The target is a P2-like phage integrase from Gammaproteobacteria, possibly just one domain of it: MLKSFDGDNLKVIKLCLATGARWEEAADLTSASVIKYKVTFNNTKNGKNRTVPISASLYKEVYKPEGGRLFLRVDYDFVRETLRAAIPALPVGQSVRVLRHTFASHFMMNGGNILTLQKILGHSNIQQTMTYAHFAPEHLQDAVRFNPLVQQSNIVAC

The starting design is a 64-residue minibinder: GPRIRVVPPSNDPEIQRAIRYLRERAARGEPPRWLGLYDPRKSVLRLLEIDDDGRIRITEIDLS

A model of the two together, with the target as the first chain:
């Protein structure tokens, strides 16, 4: 029988795509971590938290007013196997990390700030984030446009 | 199961930019050999990979 990404599996996938969270960070969320309109992820290894905004639509999908764990019927092995089958070249143990990498690539391709991405992903070392820097749009020509020798009517406030 | 299909590369600018990135990394012998893109209008996760011959494979996973 074919299984589909639905229910709690799909909600966790959407959270990872929307926030860059690792699978376990999203799958283990409780209602206390979801406040209008943001999610707080806890790193149990070092105790650091980070809060990532989410859309009102996604908030409504995951908000659980009765409390407790948000996702009770998560099947990690099914999601991992499905993603591995879709990309055979994925390194062992990296299958669900594709969701986090997808977020990060989109963030940078759309002109996102690398230091902001570091905070969103919870990277303690910027070098972990620098692998995404290559996606950034080229902005070097801005030096020609925005230098102080350009005579414009604009007033620079100090 | 989720609707999964292999699709040909398109001329979508984000897809073409991702293909160039993978090819540049592969030419230097450097990771990554894959990346993901998400199309929110179609609710499709696109997984791009480059093989040892430099060929691009695009797999779409429908999340709708």
């Amino acid at each position: 029988m074919l299984k589909s990404f639905d229910g709690d599996n799909l909600k966790v996938i959407k959270l990872c795509l929307a926030t860059g969270a690792r699978w376990e960070e999203a799958a283990d969320l409780t209602s206390a971590s979801v406040i209008k309109y943001k999610v707080t992820f806890n790193n149990t290894k070092n105790g650091k938290n980070r809060t990532v905004p989410i859309s009102a639509s996604l908030y409504k999908e995951v908000y659980k007013p009765e409390g407790g764990r948000l996702f009770l019927r998560v099947d990690y092995d099914f999601v991992r196997e499905t993603l591995r089958a879709a990309i055979p070249a994925l390194p062992v143990g990296q299958s669900v990390r594709v969701l986090r990498h997808t977020f990060a690539s989109h963030f940078m391709m759309n002109g996102g700030n690398i230091l902001t991405l570091q905070k969103i992903l919870g990277h303690s070392n910027i070098q972990q984030t620098m692998t995404y820097a290559h996606f950034a749009p080229e902005h070097l020509q801005d030096a020609v446009r925005f230098n102080p020798l350009v005579q414009q009517s604009n007033i620079v406030a100090c | 199961g989720p609707r999964i299909r292999v699709v040909p590369p398109s001329n979508d600018p984000e897809i073409q930019r991702a293909i160039r990135y993978l090819r540049e990394r592969a030419a230097r012998g450097e990771p990554p050999r894959w990346l993901g893109l998400y199309d929110p209008r179609k609710s499709v996760l696109r997984l791009l990979e480059i093989d040892d011959d430099g060929r691009i494979r695009i797999t779409e996973i429908d999340l709708s």

The site is largely helical, with loops along its edges. The binder's strands lie across a greasy stretch that includes the target's Leu17, Ile87, Val98 and Thr102, while its helix meets the target's Met109, His134 and Phe135. Every structure and outcome here is a prediction, with no binding measurements behind it.

## Trial 1: G1V and E14A

With G1V in the binder's opening loop and E14A in its helix, predicted affinity is essentially unchanged. Gly1's backbone hydrogen bond to the target's Lys3 gives way to a light touch on Leu2, and Ala14 only grazes the target's Met109, where Glu14 packed. Neither original contact appears essential.

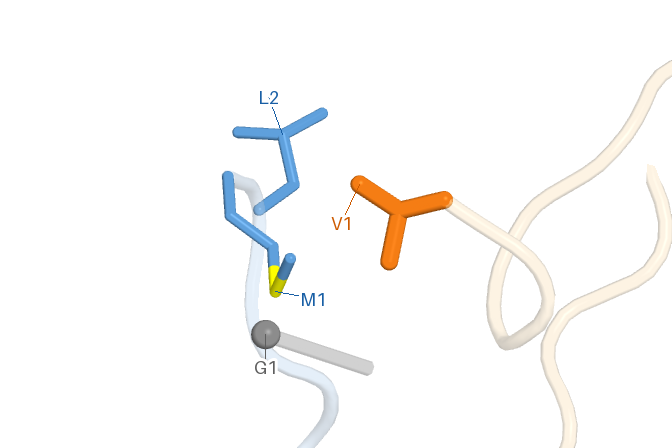
G1V near the target's Met1 and Leu2, with the old binder laid onto the new pose, the old residue gray, the new orange and the target blue. Throughout, dashed lines are the polar contacts of just the one model drawn; the description keeps to bonds found in a majority of the models.

## Trial 2: G1H and T59V

Pairing G1H with T59V, in the fourth strand, also leaves predicted affinity about level. His1 merely brushes the target's Thr82, and the binder's Arg3 takes over from Pro2 against the target's Phe5. Val59 still packs against the target's Ala86 but has no hydroxyl to bond with its backbone. The starting design remains the incumbent.

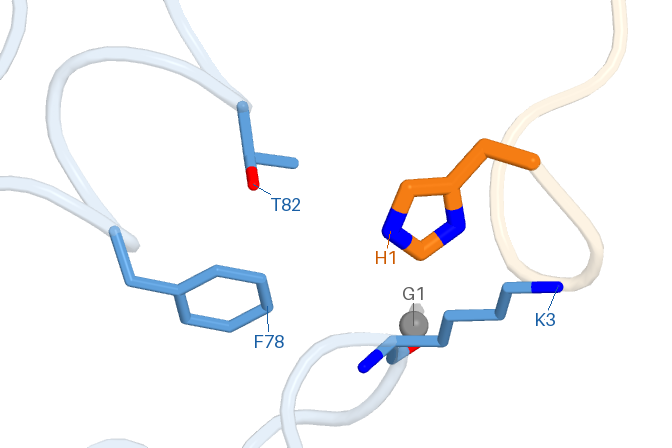
G1H with the target's Lys3, Phe78 and Thr82, the old binder laid onto the new pose.

## Trial 3: R17H, R28S and L63M

R17H and R28S in the helix, plus L63M in the tail, make a poorer predicted binder. His17 adds the target's Phe135 to its contact with Met109, Met63 adds Ile13 to Phe5, and Ser28 gives up a faint touch on His134. Meanwhile the binder's Glu14 leaves Met109 and its Tyr21 loses a hydrogen bond to the target's Thr131 backbone, which may outweigh the additions.

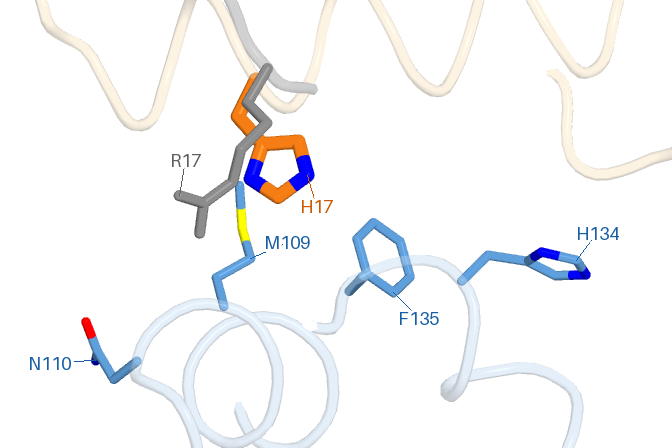
R17H beside the target's Met109, His134 and Phe135.

## Trial 4: E14D, L45E and L47E

E14D, together with L45E and L47E in the third strand, brings a large predicted loss, and no reliable bound structure emerges. In the incumbent, Leu45 rests on the target's Thr102, and Leu47 on Ile87 and Val98. Burying carboxylates on this greasy surface would cost them their water, a likely explanation, though Asp14 could contribute.

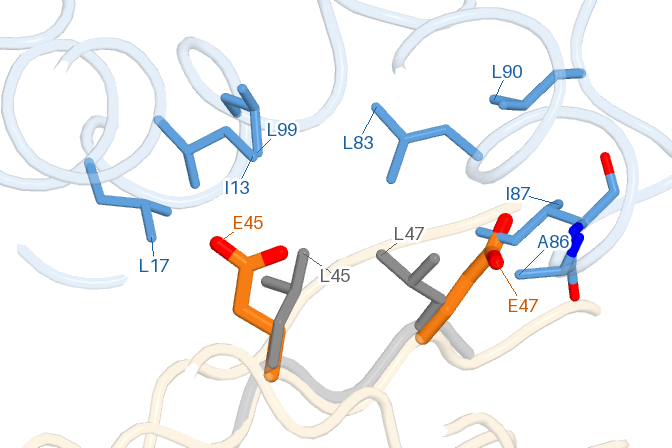
L45E and L47E laid onto the earlier pose, near the target's Leu17, Leu83 and Ile87.

## Trial 5: Y38V and L45W

Y38V in the second strand and L45W in the third raise predicted affinity sharply, giving a new incumbent. Where Leu45 reached only the target's Thr102, Trp45 spreads over Leu17, Leu83, Val98 and Leu99 and hydrogen bonds to Thr102. Val38 stops packing on the target's His106 but keeps its backbone bond there and its contact with Leu17. The binder's Glu14 also gains hydrogen bonds to the target's His106 and Asn110.

The indole probably fills a hydrophobic pocket that leucine left open, perhaps helped by the smaller neighbor at 38.

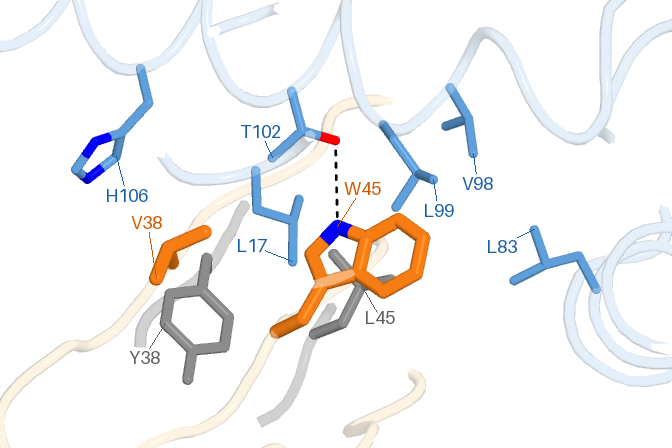
L45W and Y38V among the target's Leu17, Leu83, Val98, Leu99, Thr102 and His106.

## Trial 6: R57L and L63V

Predicted affinity falls with R57L, in the fourth strand, and L63V. Leu57 cannot make arginine's hydrogen bond to the target's Ala86 backbone and finds no lasting contact. Val63 keeps a backbone bond to the target's Lys14 but packs on Leu10 instead of Leu17. Either change could be responsible.

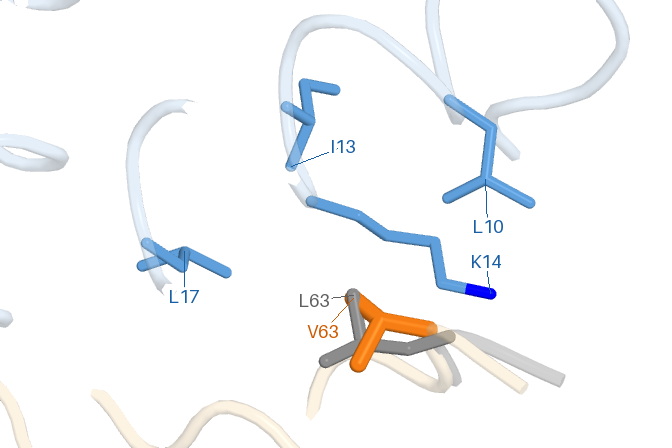
L63V near the target's Leu10, Ile13, Lys14 and Leu17.

## Trial 7: R17F

R17F alone yields a better predicted binder and is carried forward. Phe17 packs against the target's Met109 just as arginine did, while the binder's Glu14 loses its bond to Asn110 and Leu35 its contact with Met109. The contacts do not explain the gain, although an uncharged, hydrophobic ring is a plausible partner for methionine.

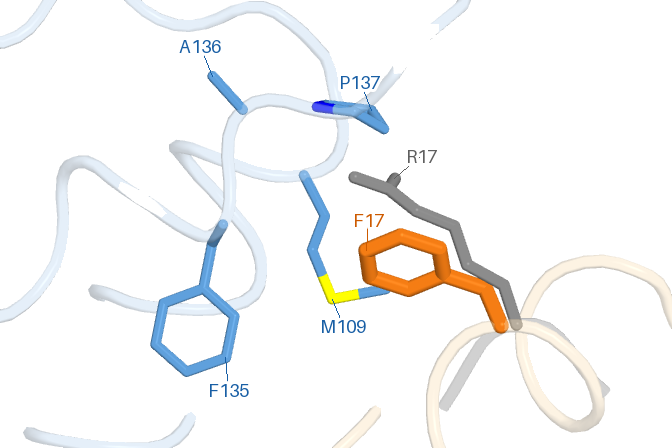
R17F beside the target's Met109, Phe135, Ala136 and Pro137.

## Trial 8: I4V and L35V

I4V in the first strand and L35V in the second produce a large predicted loss. Ile4 packed against the target's Leu2 and Phe5, whereas Val4 only skims Ala86. Val35 retains leucine's contact with the target's Phe135. Lost packing at position 4 is the visible suspect, but the two mutations are not separated.

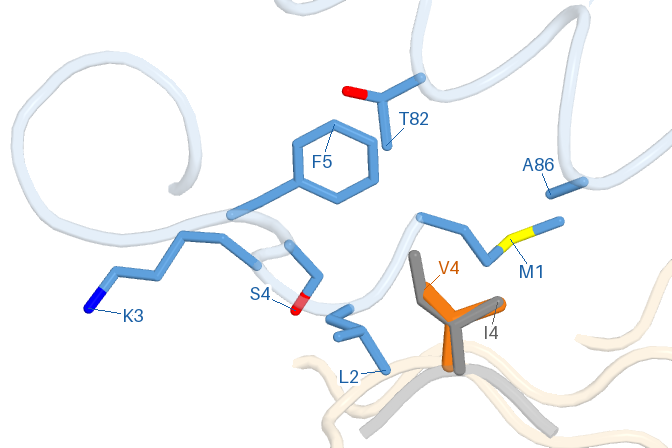
I4V near the target's Leu2, Phe5 and Ala86.

## Trial 9: G36D and R57L

With G36D in the second strand and R57L, predicted affinity drops steeply and the binder has no dependable placement. Gly36 sits just within reach of the target's Thr102 and Ser105, where a charged side chain may not fit. Arg57's bond to the target's Ala86 is also removed, though the complex survived that in trial 6, which casts suspicion on the aspartate.

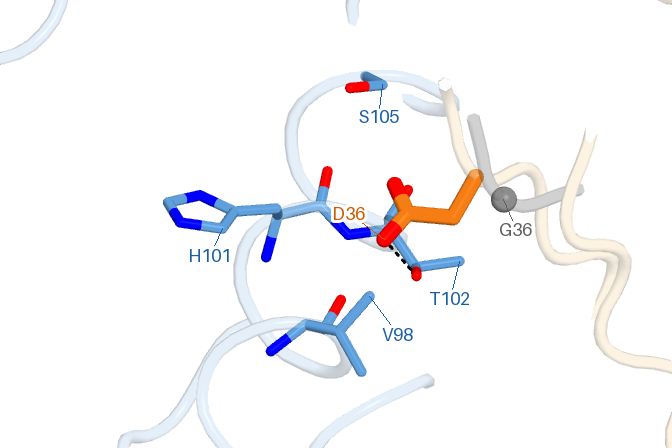
G36D facing the target's Val98, His101, Thr102 and Ser105.

## Trial 10: I4R and L47T

I4R with L47T is a far poorer predicted binder, again without a trustworthy complex. Ile4 had covered the target's Leu2 and Phe5, and Leu47 its Ile87. A charge at one position and a short polar side chain at the other probably suit these nonpolar surfaces badly.

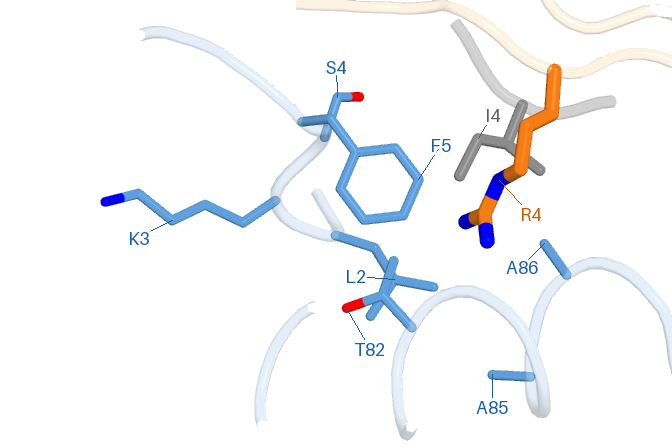
I4R near the target's Leu2, Phe5 and Ala86.

## Trial 11: W45S

W45S by itself causes a large predicted loss, leaving no convincing bound structure. Serine is too small to replace tryptophan's packing against the target's Leu17, Leu83, Val98 and Leu99. This isolates position 45 as an anchor, and suggests that offering the target's Thr102 a hydrogen-bond donor is not enough.

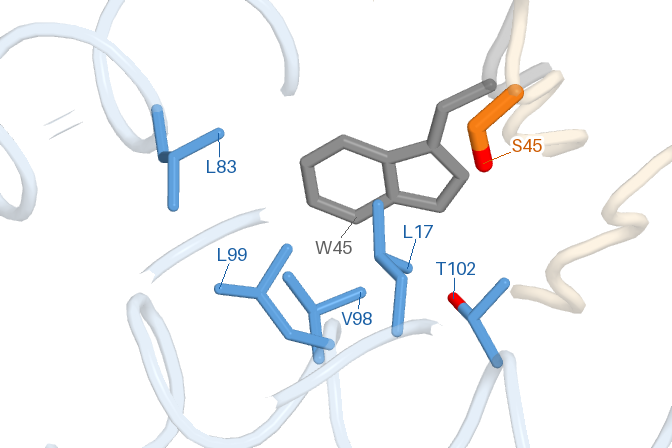
W45S with the target's Leu17, Leu83, Val98, Leu99 and Thr102.

## Trial 12: W34N and E49R

Predicted affinity falls a long way with W34N in the second strand and E49R in the third. Trp34 lay across the target's Leu90, Pro91, Val98 and His101, while Asn34 hardly reaches Leu90 and Val98. Arg49 still packs on the target's Ile87 and Ala89 but lacks glutamate's bond to the Ala89 backbone. The bond to the target's Ala86 passes from Arg57 to Thr59. Losing the broad indole surface is probably the greater cost.

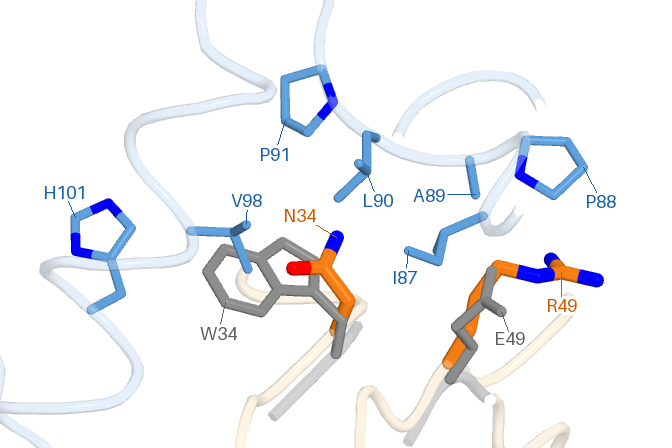
W34N and E49R around the target's Ile87, Ala89, Leu90, Pro91, Val98 and His101.

## Trial 13: E49R, D62N and S64P

E49R, now with D62N and S64P at the binder's far end, gives a predicted loss. Arg49 only grazes the target's Ile87 and Ala89, and Thr59 again replaces Arg57 in bonding to Ala86. Asn62 changes little, while Pro64 gains packing on the target's Leu10 and a backbone bond to Lys14. The milder decline fits the idea that W34N added to the damage in trial 12.

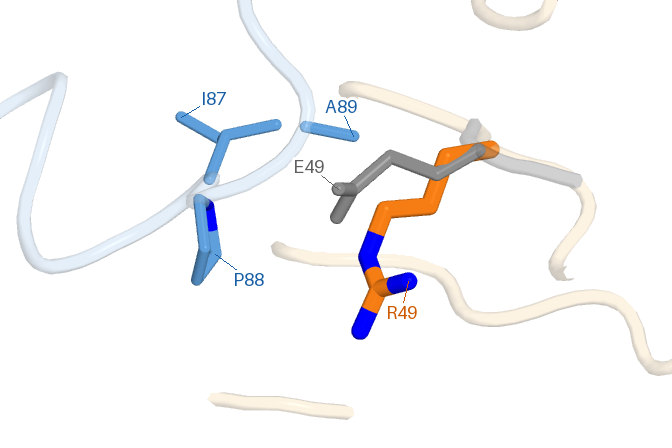
E49R beside the target's Ile87, Pro88 and Ala89.

## Trial 14: E14Q, W45F and T59V

E14Q, W45F and T59V together deliver a predicted gain and become the incumbent. Phe45 packs against the target's Leu17, Leu99 and Thr102, giving up Leu83, Val98 and the hydrogen bond. Val59 settles onto the target's Ala86 and Ile87, which threonine only brushed, and the binder's Leu47 regains Val98. Gln14 loses the bond to the target's His106.

Closer nonpolar packing may more than repay the lost hydrogen bonds. No single mutation can take the credit, and T59V was part of a neutral pair in trial 2.

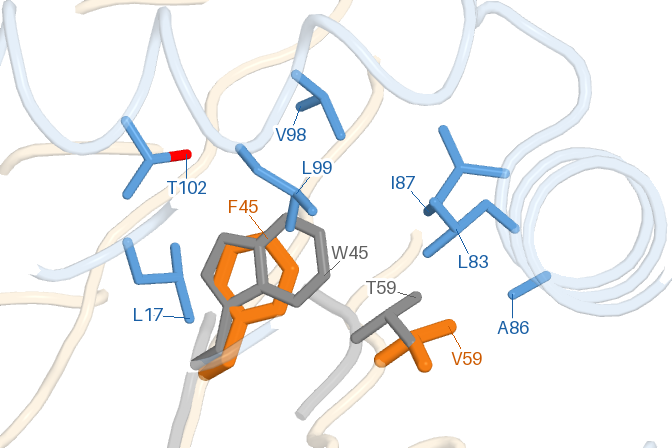
W45F and T59V with the target's Leu17, Ala86, Ile87, Leu99 and Thr102.

## Trial 15: I4T and L47M

I4T and L47M make a much poorer predicted binder. Met47 keeps leucine's contacts with the target's Ile87 and Val98 and adds Leu90. Thr4, however, trades packing on the target's Met1 and Phe5 for a backbone bond to Ser4. The binder's Arg3 loses its bond to Phe5, and its Leu37 leaves His106 and Met109. The loosening may begin at position 4, but methionine could share the blame.

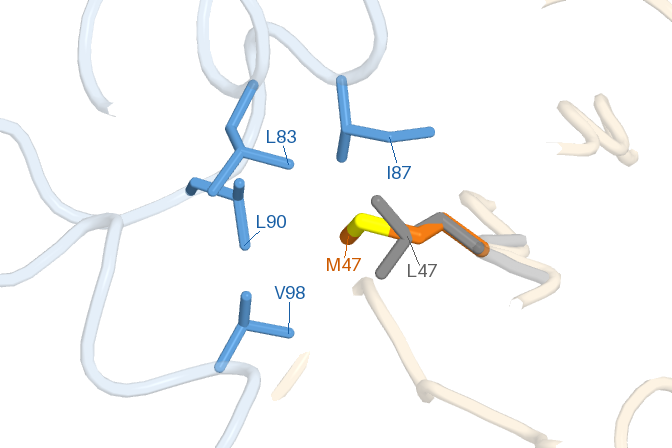
L47M among the target's Leu83, Ile87, Leu90 and Val98.

## Trial 16: L37F and L47N

L37F, in the second strand, and L47N lower predicted affinity sharply. Phe37 preserves the packing on the target's His106 and Met109. Asn47 holds on to Ile87 but loses Val98, and the binder's Phe45 parts from the target's Leu99. A polar amide in this hydrophobic patch is the likelier cause.

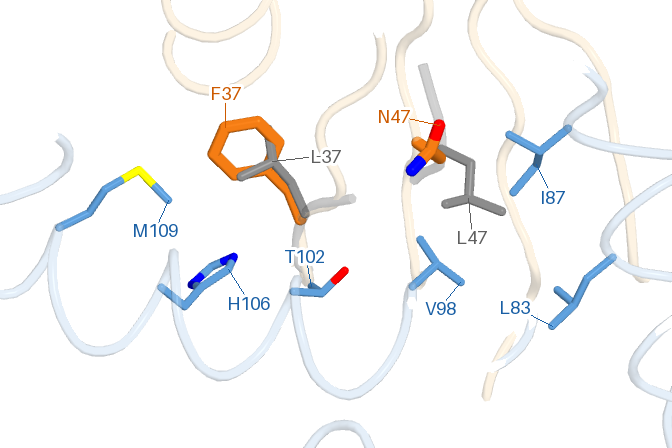
L37F and L47N with the target's Ile87, Val98, His106 and Met109.

## What this target wants

The best design comes from trial 14 and carries E14Q, R17F, Y38V, F45 in place of the starting leucine (L45F), and T59V. It is a far better predicted binder than the start, with a confidently modelled interface: GPRIRVVPPSNDPQIQFAIRYLRERAARGEPPRWLGLVDPRKSVFRLLEIDDDGRIRIVEIDLS

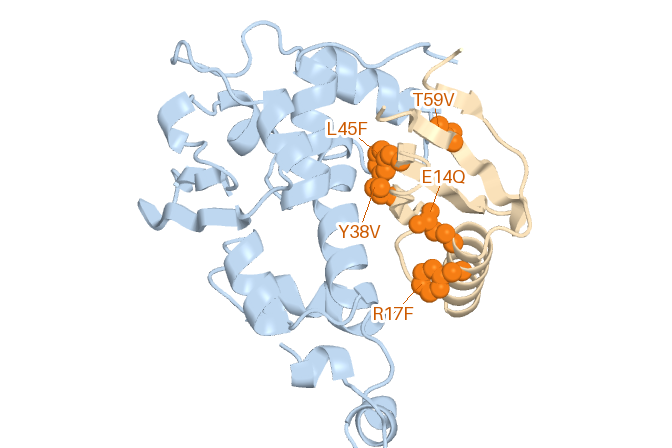
The final complex, with the target pale blue, the binder pale orange and side chains that differ from the start as orange spheres.

The predictions favor a hydrophobic sheet face anchored by an aromatic at binder position 45, reaching the target's Leu17 and Leu99. Around it, they favor Trp34 over the target's Leu90 and Val98, Leu47 on Ile87, and Ile4 on Phe5. Valine is accommodated at 38 and 59. On the helix, phenylalanine beats arginine at 17, against the target's Met109, while Tyr21 holds His134 and Phe135.

At the rim, the favored designs keep Glu49 and Arg57, which bond to the target's backbone at Ala89 and Ala86. Binder positions 1 and 14 look more forgiving.

The predictions argue against small polar or charged residues at 4, 34, 45 and 47, and against aspartate at 36. Even conservative swaps at 4 and 47 appear only in losing designs. Only positions 17 and 45 are tested alone, so the other preferences are inferred from combined mutations.